Mutations at the interface between an antibody Fv and a frog cystatin-B-like protein

The starting design was an antibody Fv seated against a helix and the following loop of a cystatin-B-like protein from Anura. All structures were computed, and every effect reported here reflects a model's assessment of the interface rather than a measurement.

Target sequence: MAMVGGLGKSKPADEALQTLCDQVRPEVEAREGRTFSTFTAVECKTQVVSGTNYFIKVQVSDDEFIHVRVHKALPHEQGKLTLSACQGGKTKQDEILHF

Starting design, numbered sequentially along each chain: VH: QVQLQQSGADLVRPGASVKLSCTASGFTYNNIYVHWVKQRPEQGLEWIGRINLSNGIKKYAPKFQDKATLTADTSSNTAYLQLSSLTSEDTAVYYCGRVGFDASWGQGTTLTVSS VL: DIVMTQSQKLMSTSVGDRVSITCKASQIVGIYVAWYQQKPGQSPKPLIYLASKRQTGVPDRFTGSGSGTDFTLTINNVQSDDLADYFCLQEKDDPLTFGAGTKLELK

Predicted structure:
Amino acid sequence: MAMVGGLGKSKPADEALQTLCDQVRPEVEAREGRTFSTFTAVECKTQVVSGTNYFIKVQVSDDEFIHVRVHKALPHEQGKLTLSACQGGKTKQDEILHF
Amino acid sequence: QVQLQQSGADLVRPGASVKLSCTASGFTYNNIYVHWVKQRPEQGLEWIGRINLSNGIKKYAPKFQDKATLTADTSSNTAYLQLSSLTSEDTAVYYCGRVGFDASWGQGTTLTVSS
Amino acid sequence: DIVMTQSQKLMSTSVGDRVSITCKASQIVGIYVAWYQQKPGQSPKPLIYLASKRQTGVPDRFTGSGSGTDFTLTINNVQSDDLADYFCLQEKDDPLTFGAGTKLELK
């Protein structure tokens, strides 16, 4: 069976990814225990599952980044977004890894 | 479940300083904010500030900027609230806690400032 | 600072009733409102976050609703164990601010 690590290559964020991030932003902030002044997706990797896992690098201040995992369900589940995990304390140079 | 254990009650004199502690356990997060709140019967609950246990980044409510100092010891997952130049207005119960998702609060520390 | 107003300080109810406790923000706070329960001599217990999401272990008879500036905590089938003060908290902007509380008592 395949190991974890079927991540696609990193891609720059686009408008659609930012829209996806904006929908989960309140839950990310709730998990981080504070609100952010900015919430800008900068890049992502995807993983095909039943639906899609998005592993997203999000800039939350000039020097502060977080990695966010969001699951987007298949169309028959209306593409429901679920915030799966967050990793705070990242830098611009930290590579998106499976988590 | 995250648990927060606070230091015991303290009785101090006006003009002194005190350092209250809050030790977090039961989690593996590397980016944890601890919030501090003051409660007095007639004033209700007042947010003092927050500090990140991993990197020490902190934020204060403006009214507490000259009263409170937040620090953290990452190795012991302990947050500290230091209160300086104590007066009777500092007599209160002080809570530490997490807000937002999976919130939890410590048992509170009663501080009495009395001559 | 954002002021959170709980207009009713005291509400009397009976076991089995439905009660609604309201909270109004002085500015738009979106869904960034939490609700807490506090009994005498105890620390505040988190009930609701993001206006409507229950914390783990909170019975489903506690529901939160609202967005923007107007928020409601509804307790269905009130039980004697629900005697407490209830506070709203806005988590939108620093400094975080609490409502003054609503005390729920049984008739």

Light-chain Tyr32, Tyr49, Leu50 and Lys53, together with heavy-chain Phe101, lay along the target helix between Pro26 and Arg31. Heavy-chain Tyr33, His35, Arg50 and Val99 met the target loop at Gly33 and Arg34.

The first variant combined heavy-chain Asn30Ser with light-chain Tyr32Trp + Tyr49Lys. Asn30 had grazed target Gly88, and Tyr49 had rested on target Ala30. Tyr32 had covered target Pro26, Glu29 and Thr35, hydrogen-bonding to the glutamate. The combination was predicted to be a large setback. No reliable pose emerged to explain why, and the starting design remained the current lead.

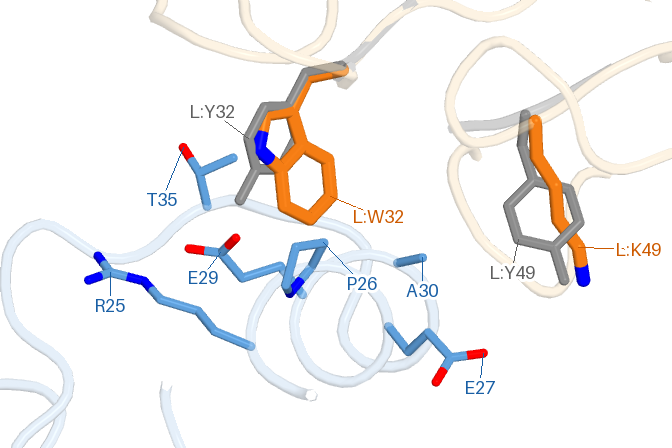
Light-chain Tyr32Trp + Tyr49Lys is overlaid on the earlier pose near target Pro26, Glu29 and Ala30, with old side chains gray, new ones orange and target residues blue. Here and below, any dashes link polar atoms that lie close in one sampled model; the discussion ignores those that don't recur across predictions.

In heavy-chain Asn31Ile + Gly100Ser + Phe101Tyr, Asn31 had hydrogen-bonded to target Glu32 and touched target Gly88, Gly100 had brushed target Ala30, and Phe101 had lain against target Ala30 and Arg31. This binder was predicted to match the current lead and was not kept. Ile31 lost contact, Ser100 settled against Ala30, and Tyr101 retained the phenylalanine's contacts, including a backbone hydrogen bond to Ala30. Gains and losses may have cancelled.

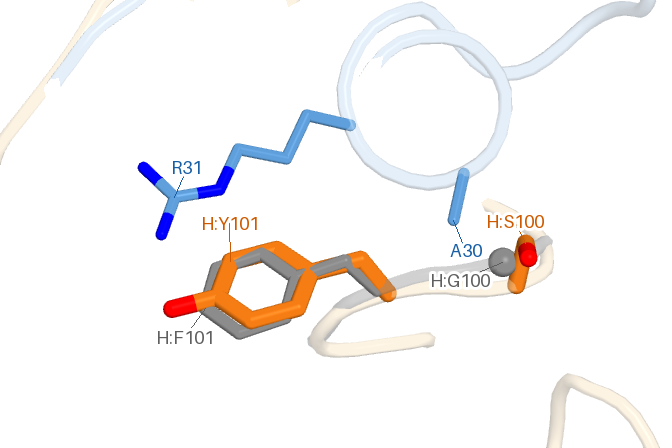
Heavy-chain Gly100Ser + Phe101Tyr is shown beside target Ala30 and Arg31.

Heavy-chain Asn31Asp + light-chain Tyr32Phe altered the hydrogen-bond partners of target Glu32 and Glu29, respectively. The pair seemed to diminish predicted affinity greatly. The variant's placement was uncertain, although repulsion between acids and the missing hydroxyl were plausible costs.

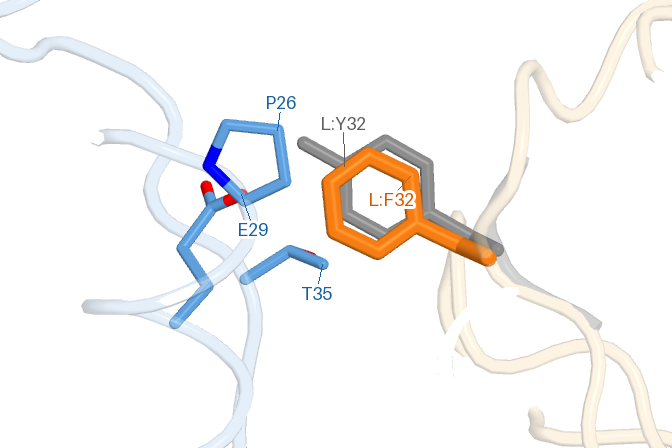
Light-chain Tyr32Phe is overlaid on the earlier pose near target Pro26, Glu29 and Thr35.

Light-chain Tyr32Phe alone removed just the hydroxyl that bonded to target Glu29. Predicted binding moved sharply downward. The ring still covered target Pro26, Glu29 and Thr35, implicating the lost hydrogen bond, although heavy-chain Arg50 also came near the similarly charged target Arg34.

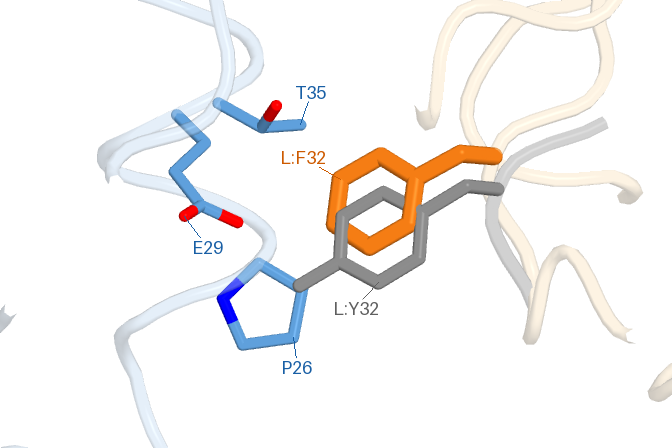
Light-chain Tyr32Phe is shown with target Pro26, Glu29 and Thr35.

Heavy-chain Tyr33Leu + Ile57Lys replaced a tyrosine that touched and hydrogen-bonded to target Arg34, and an isoleucine without lasting contact. The model expected binding to rise, and this variant became the current lead. Leu33 lay against target Gly33 and Arg34, while Lys57 just reached target Asp63. Charge attraction may have helped, but the mutations' effects were not separated.

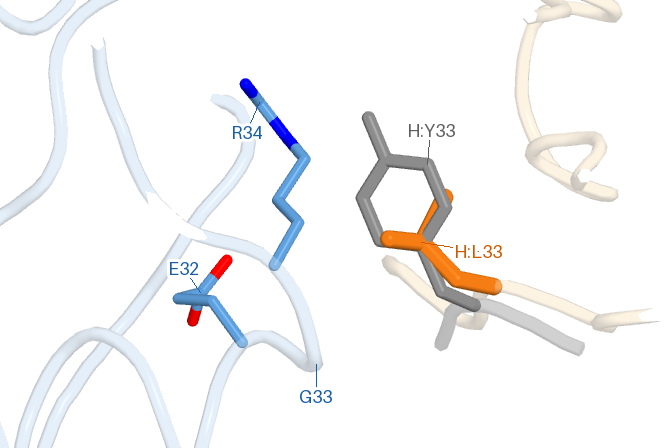
Heavy-chain Tyr33Leu is shown with target Glu32, Gly33 and Arg34.

Heavy-chain Asn52Arg lengthened a residue that had no stable contact. In the modelled complex, the variant bound about as favorably as the current lead and was not retained. Arg52 formed a salt bridge with target Glu32, perhaps offset by light-chain Ile31 leaving target Pro26.

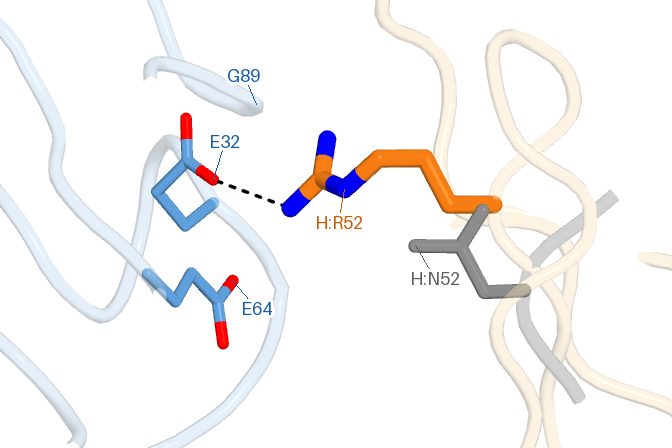
Heavy-chain Asn52Arg is shown with target Glu32, Glu64 and Gly89.

Heavy-chain Leu33Tyr + Asn52Arg was then combined with light-chain Asp93Ser. Of the old residues, only Leu33 had steady contacts, with target Gly33 and Arg34. This was a predicted improvement and became the current lead. Tyr33 regained its hydrogen bond to Arg34, Arg52 paired with target Glu32, and Ser93 stayed clear. Heavy-chain Lys57 also bridged to target Glu64, and heavy-chain Arg98 bonded to the backbone of target Arg31. The benefit may have come from this polar network as a whole.

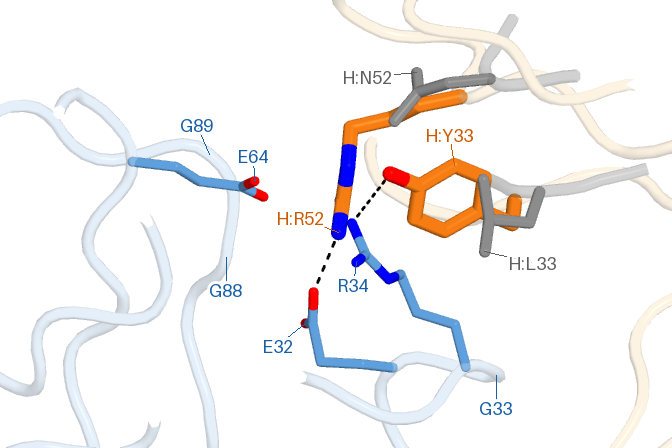
Heavy-chain Leu33Tyr + Asn52Arg is shown with target Glu32, Arg34 and Glu64.

Heavy-chain Lys57Ile + Val99Ile came with light-chain Ser93Asp. Lys57 had paired with target Glu64 while lying near target Arg34, Val99 had touched target Gly33, and Ser93 had no partner. The binder was predicted to equal the current lead, which was kept. Ile57 rested on Glu64, Ile99 stayed on Gly33, and heavy-chain Arg52 gained a salt bridge to Glu64, possibly compensating for the lysine.

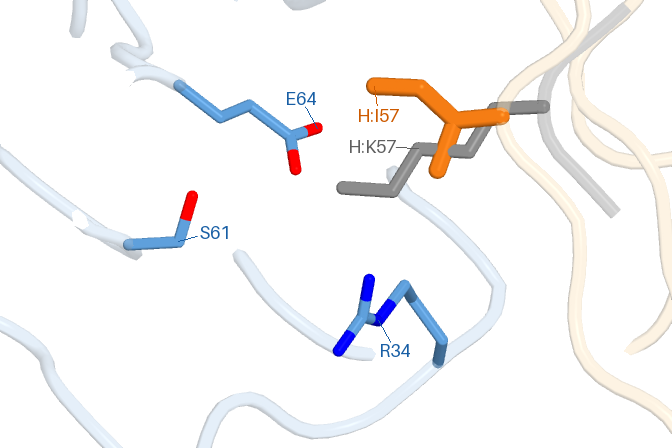
Heavy-chain Lys57Ile is shown with target Arg34, Ser61 and Glu64.

Heavy-chain Ser54Gly removed a side chain with no consistent target contact. It seemed to enhance predicted affinity and was carried forward. Gly54 made no contact either, but heavy-chain Tyr29 now lay on target Gln87 and Gly88, replacing heavy-chain Asn31 as a hydrogen-bond partner of the Gly88 backbone. Glycine's conformational freedom may have let the neighboring loops resettle.

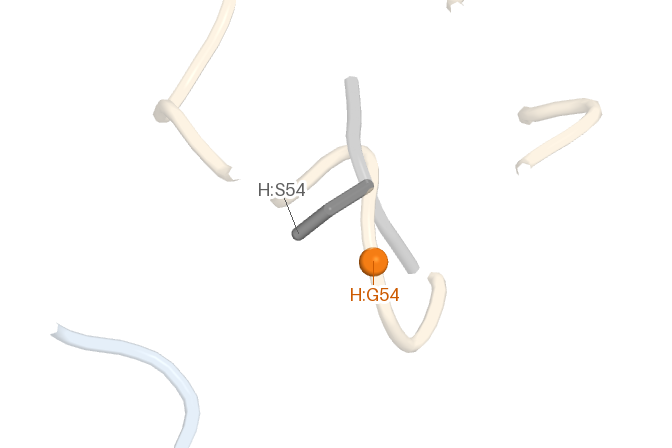
Heavy-chain Ser54Gly is shown with no target residue near enough to draw.

Heavy-chain Tyr33His + Arg50Glu changed two residues lying against target Arg34, with the tyrosine also hydrogen-bonding to it and to target Glu64. Predicted binding turned steeply downward. His33 bonded to Arg34 and the backbone of target Glu32, but Glu50 scarcely reached Arg34, and heavy-chain Tyr29 lost its contacts. Better charge matching apparently could not replace the lost packing.

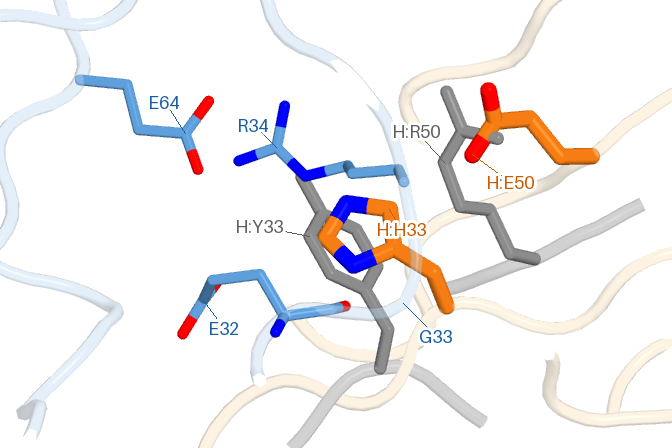
Heavy-chain Tyr33His + Arg50Glu is shown with target Glu32, Arg34 and Glu64.

Heavy-chain Tyr33Glu + Asn55Asp replaced that same tyrosine and an asparagine that skimmed target Gly89. The model expected binding to fall greatly. It gave no dependable pose, but target Glu32, Asp63 and Glu64 may have repelled the added acids.

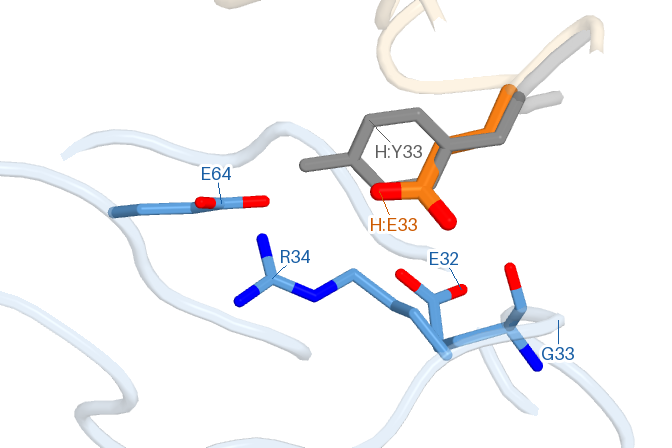
Heavy-chain Tyr33Glu is overlaid on the earlier pose near target Glu32, Arg34 and Glu64.

Heavy-chain Arg50Lys + Arg98Asp was joined by light-chain Leu50Trp. Arg50 had rested on target Arg34, Arg98 had grazed target Arg31, and Leu50 had fitted against target Pro26, Glu27 and Ala30. In simulation, the variant bound far less favorably than the current lead. Without a trustworthy pose, charge reversal and crowding at the helix remained conjectural causes.

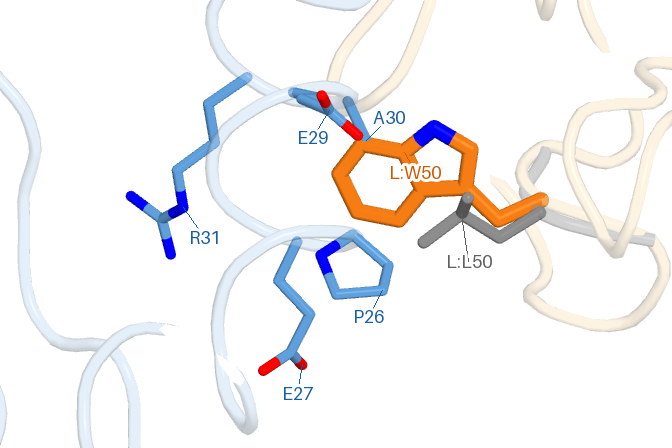
Light-chain Leu50Trp is overlaid on the earlier pose near target Pro26, Glu27 and Ala30.

Heavy-chain Tyr33Leu alone exchanged the residue bonded to target Arg34 and Glu64. It was predicted to make little difference and was not kept. Leu33 still lay against Arg34, suggesting that packing mattered more here than hydrogen bonds.

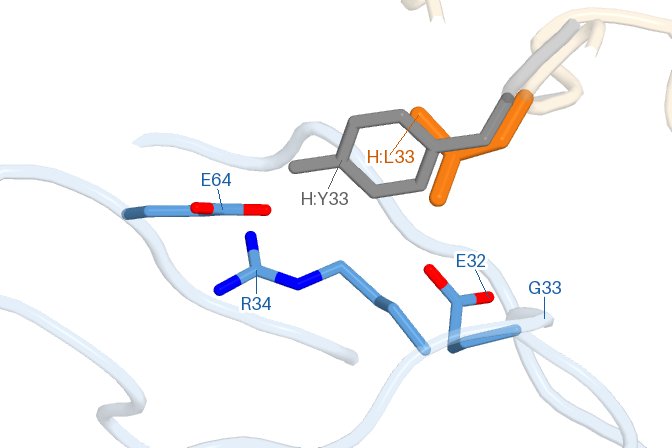
Heavy-chain Tyr33Leu is shown with target Arg34 and Glu64.

Heavy-chain Val99Ile enlarged the side chain touching target Gly33. This binder matched the current lead in the predictions and did not replace it. The contact persisted, so the extra carbon apparently fitted without contributing.

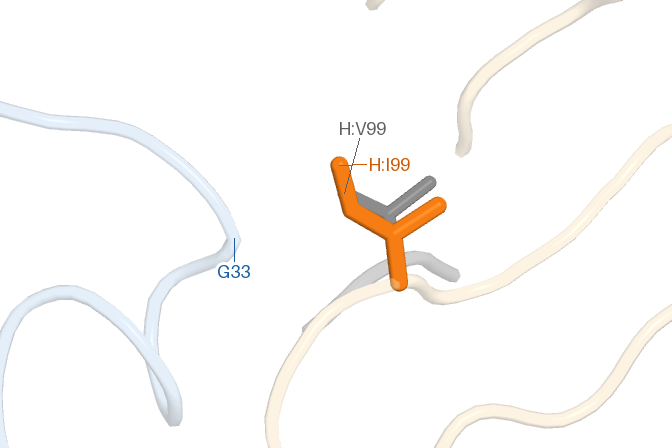
Heavy-chain Val99Ile is shown beside target Gly33.

Light-chain Tyr32Trp alone changed the ring over target Pro26, Glu29 and Thr35. It seemed to reduce computed affinity severely. Trp32 additionally reached target Ala30 but lacked the Glu29 hydrogen bond, as phenylalanine had, again implicating that bond. Light-chain Leu50 also left target Pro26, and heavy-chain Tyr29 left target Gly88.

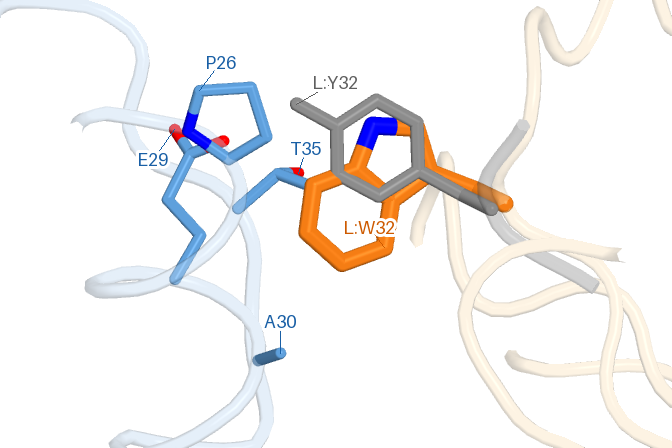
Light-chain Tyr32Trp is shown with target Pro26, Glu29, Ala30 and Thr35.

Heavy-chain Tyr29Pro replaced the residue lying on target Gln87 and Gly88 and bonded to the latter's backbone. The predicted direction of binding was downward. Pro29 made no lasting contact, heavy-chain Arg52 left target Gly89, and heavy-chain Lys57 lost a salt bridge to target Asp63. The tyrosine probably helped anchor this edge.

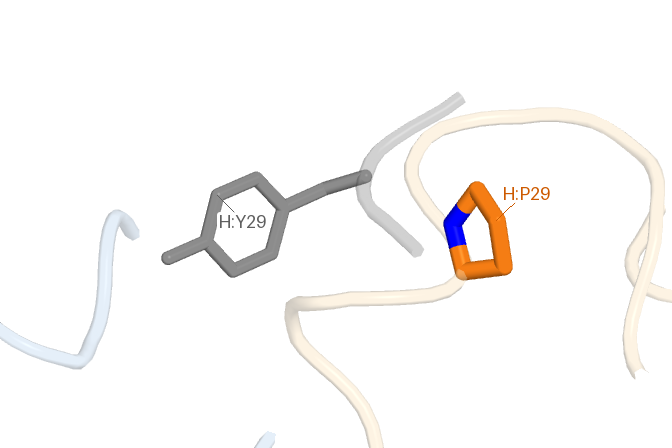
Heavy-chain Tyr29Pro is shown with the old binder overlaid on the new pose and no target residue near enough to draw.

Heavy-chain Tyr29Trp + Tyr33Leu accompanied light-chain Lys53Arg. Tyr29 had contacted target Gln87 and Gly88, Tyr33 had bonded to target Arg34 and Glu64, and Lys53 had grazed target Glu27. The model expected binding to fall. Yet Trp29 kept the tyrosine's contacts and added target Lys90, Arg53 formed a salt bridge with Glu27, and Leu33 behaved as when tolerated alone. The contacts did not explain the decline.

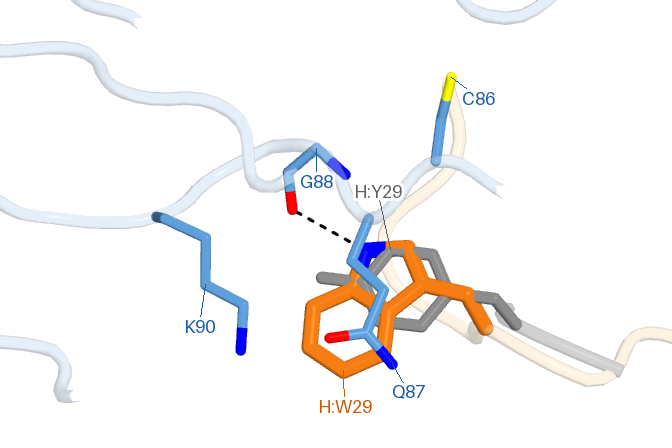
Heavy-chain Tyr29Trp is shown with target Gln87, Gly88 and Lys90.

Heavy-chain Lys57Ser + Phe101Trp changed the salt-bridge partner of target Asp63 and the ring against target Ala30 and Arg31. The modelled variant bound less favorably than the current lead. Trp101 preserved the ring's contacts, whereas Ser57 and heavy-chain Tyr29 disengaged. Those losses probably mattered, although neither mutation was isolated.

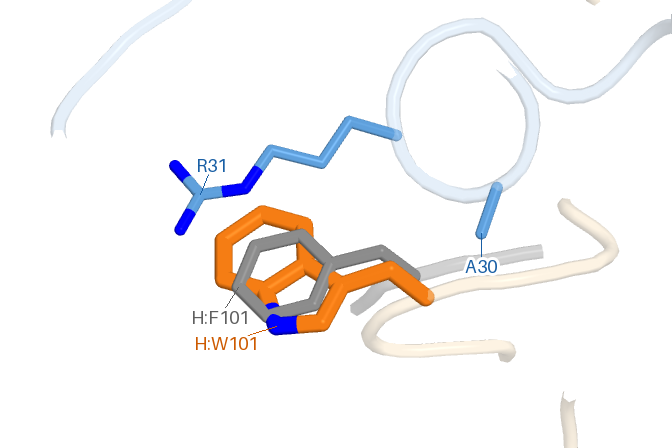
Heavy-chain Phe101Trp is shown with target Ala30 and Arg31.

The best design therefore carried heavy-chain Asn52Arg + Ser54Gly + Ile57Lys and light-chain Asp93Ser. Its interface was modelled confidently, and it was predicted to bind far better than the start.

Final design: VH: QVQLQQSGADLVRPGASVKLSCTASGFTYNNIYVHWVKQRPEQGLEWIGRIRLGNGKKKYAPKFQDKATLTADTSSNTAYLQLSSLTSEDTAVYYCGRVGFDASWGQGTTLTVSS VL: DIVMTQSQKLMSTSVGDRVSITCKASQIVGIYVAWYQQKPGQSPKPLIYLASKRQTGVPDRFTGSGSGTDFTLTINNVQSDDLADYFCLQEKSDPLTFGAGTKLELK

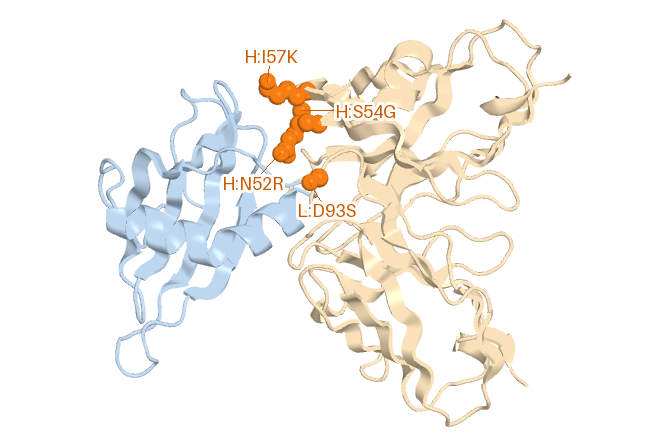
The final complex is shown with the target pale blue, the binder pale orange and side chains differing from the start as orange spheres.

Along the target helix, the predictions most clearly favored tyrosine at light-chain position 32, providing both a ring and a hydrogen bond to target Glu29. Light-chain Tyr49 and Leu50 and heavy-chain Phe101 supplied the surrounding packing. Against target Gly33 and Arg34, heavy-chain position 33 accepted tyrosine or leucine, and position 99 valine or isoleucine. The predictions also favored heavy-chain Tyr29 on target Gln87 and Gly88, glycine at heavy-chain position 54, and positive charge from heavy-chain Arg52 or Lys57 facing target Glu32, Asp63 and Glu64, although an added salt bridge did not always help. They disfavored phenylalanine or tryptophan at light-chain position 32, proline at heavy-chain position 29, and every tested combination that added an acid to the heavy chain.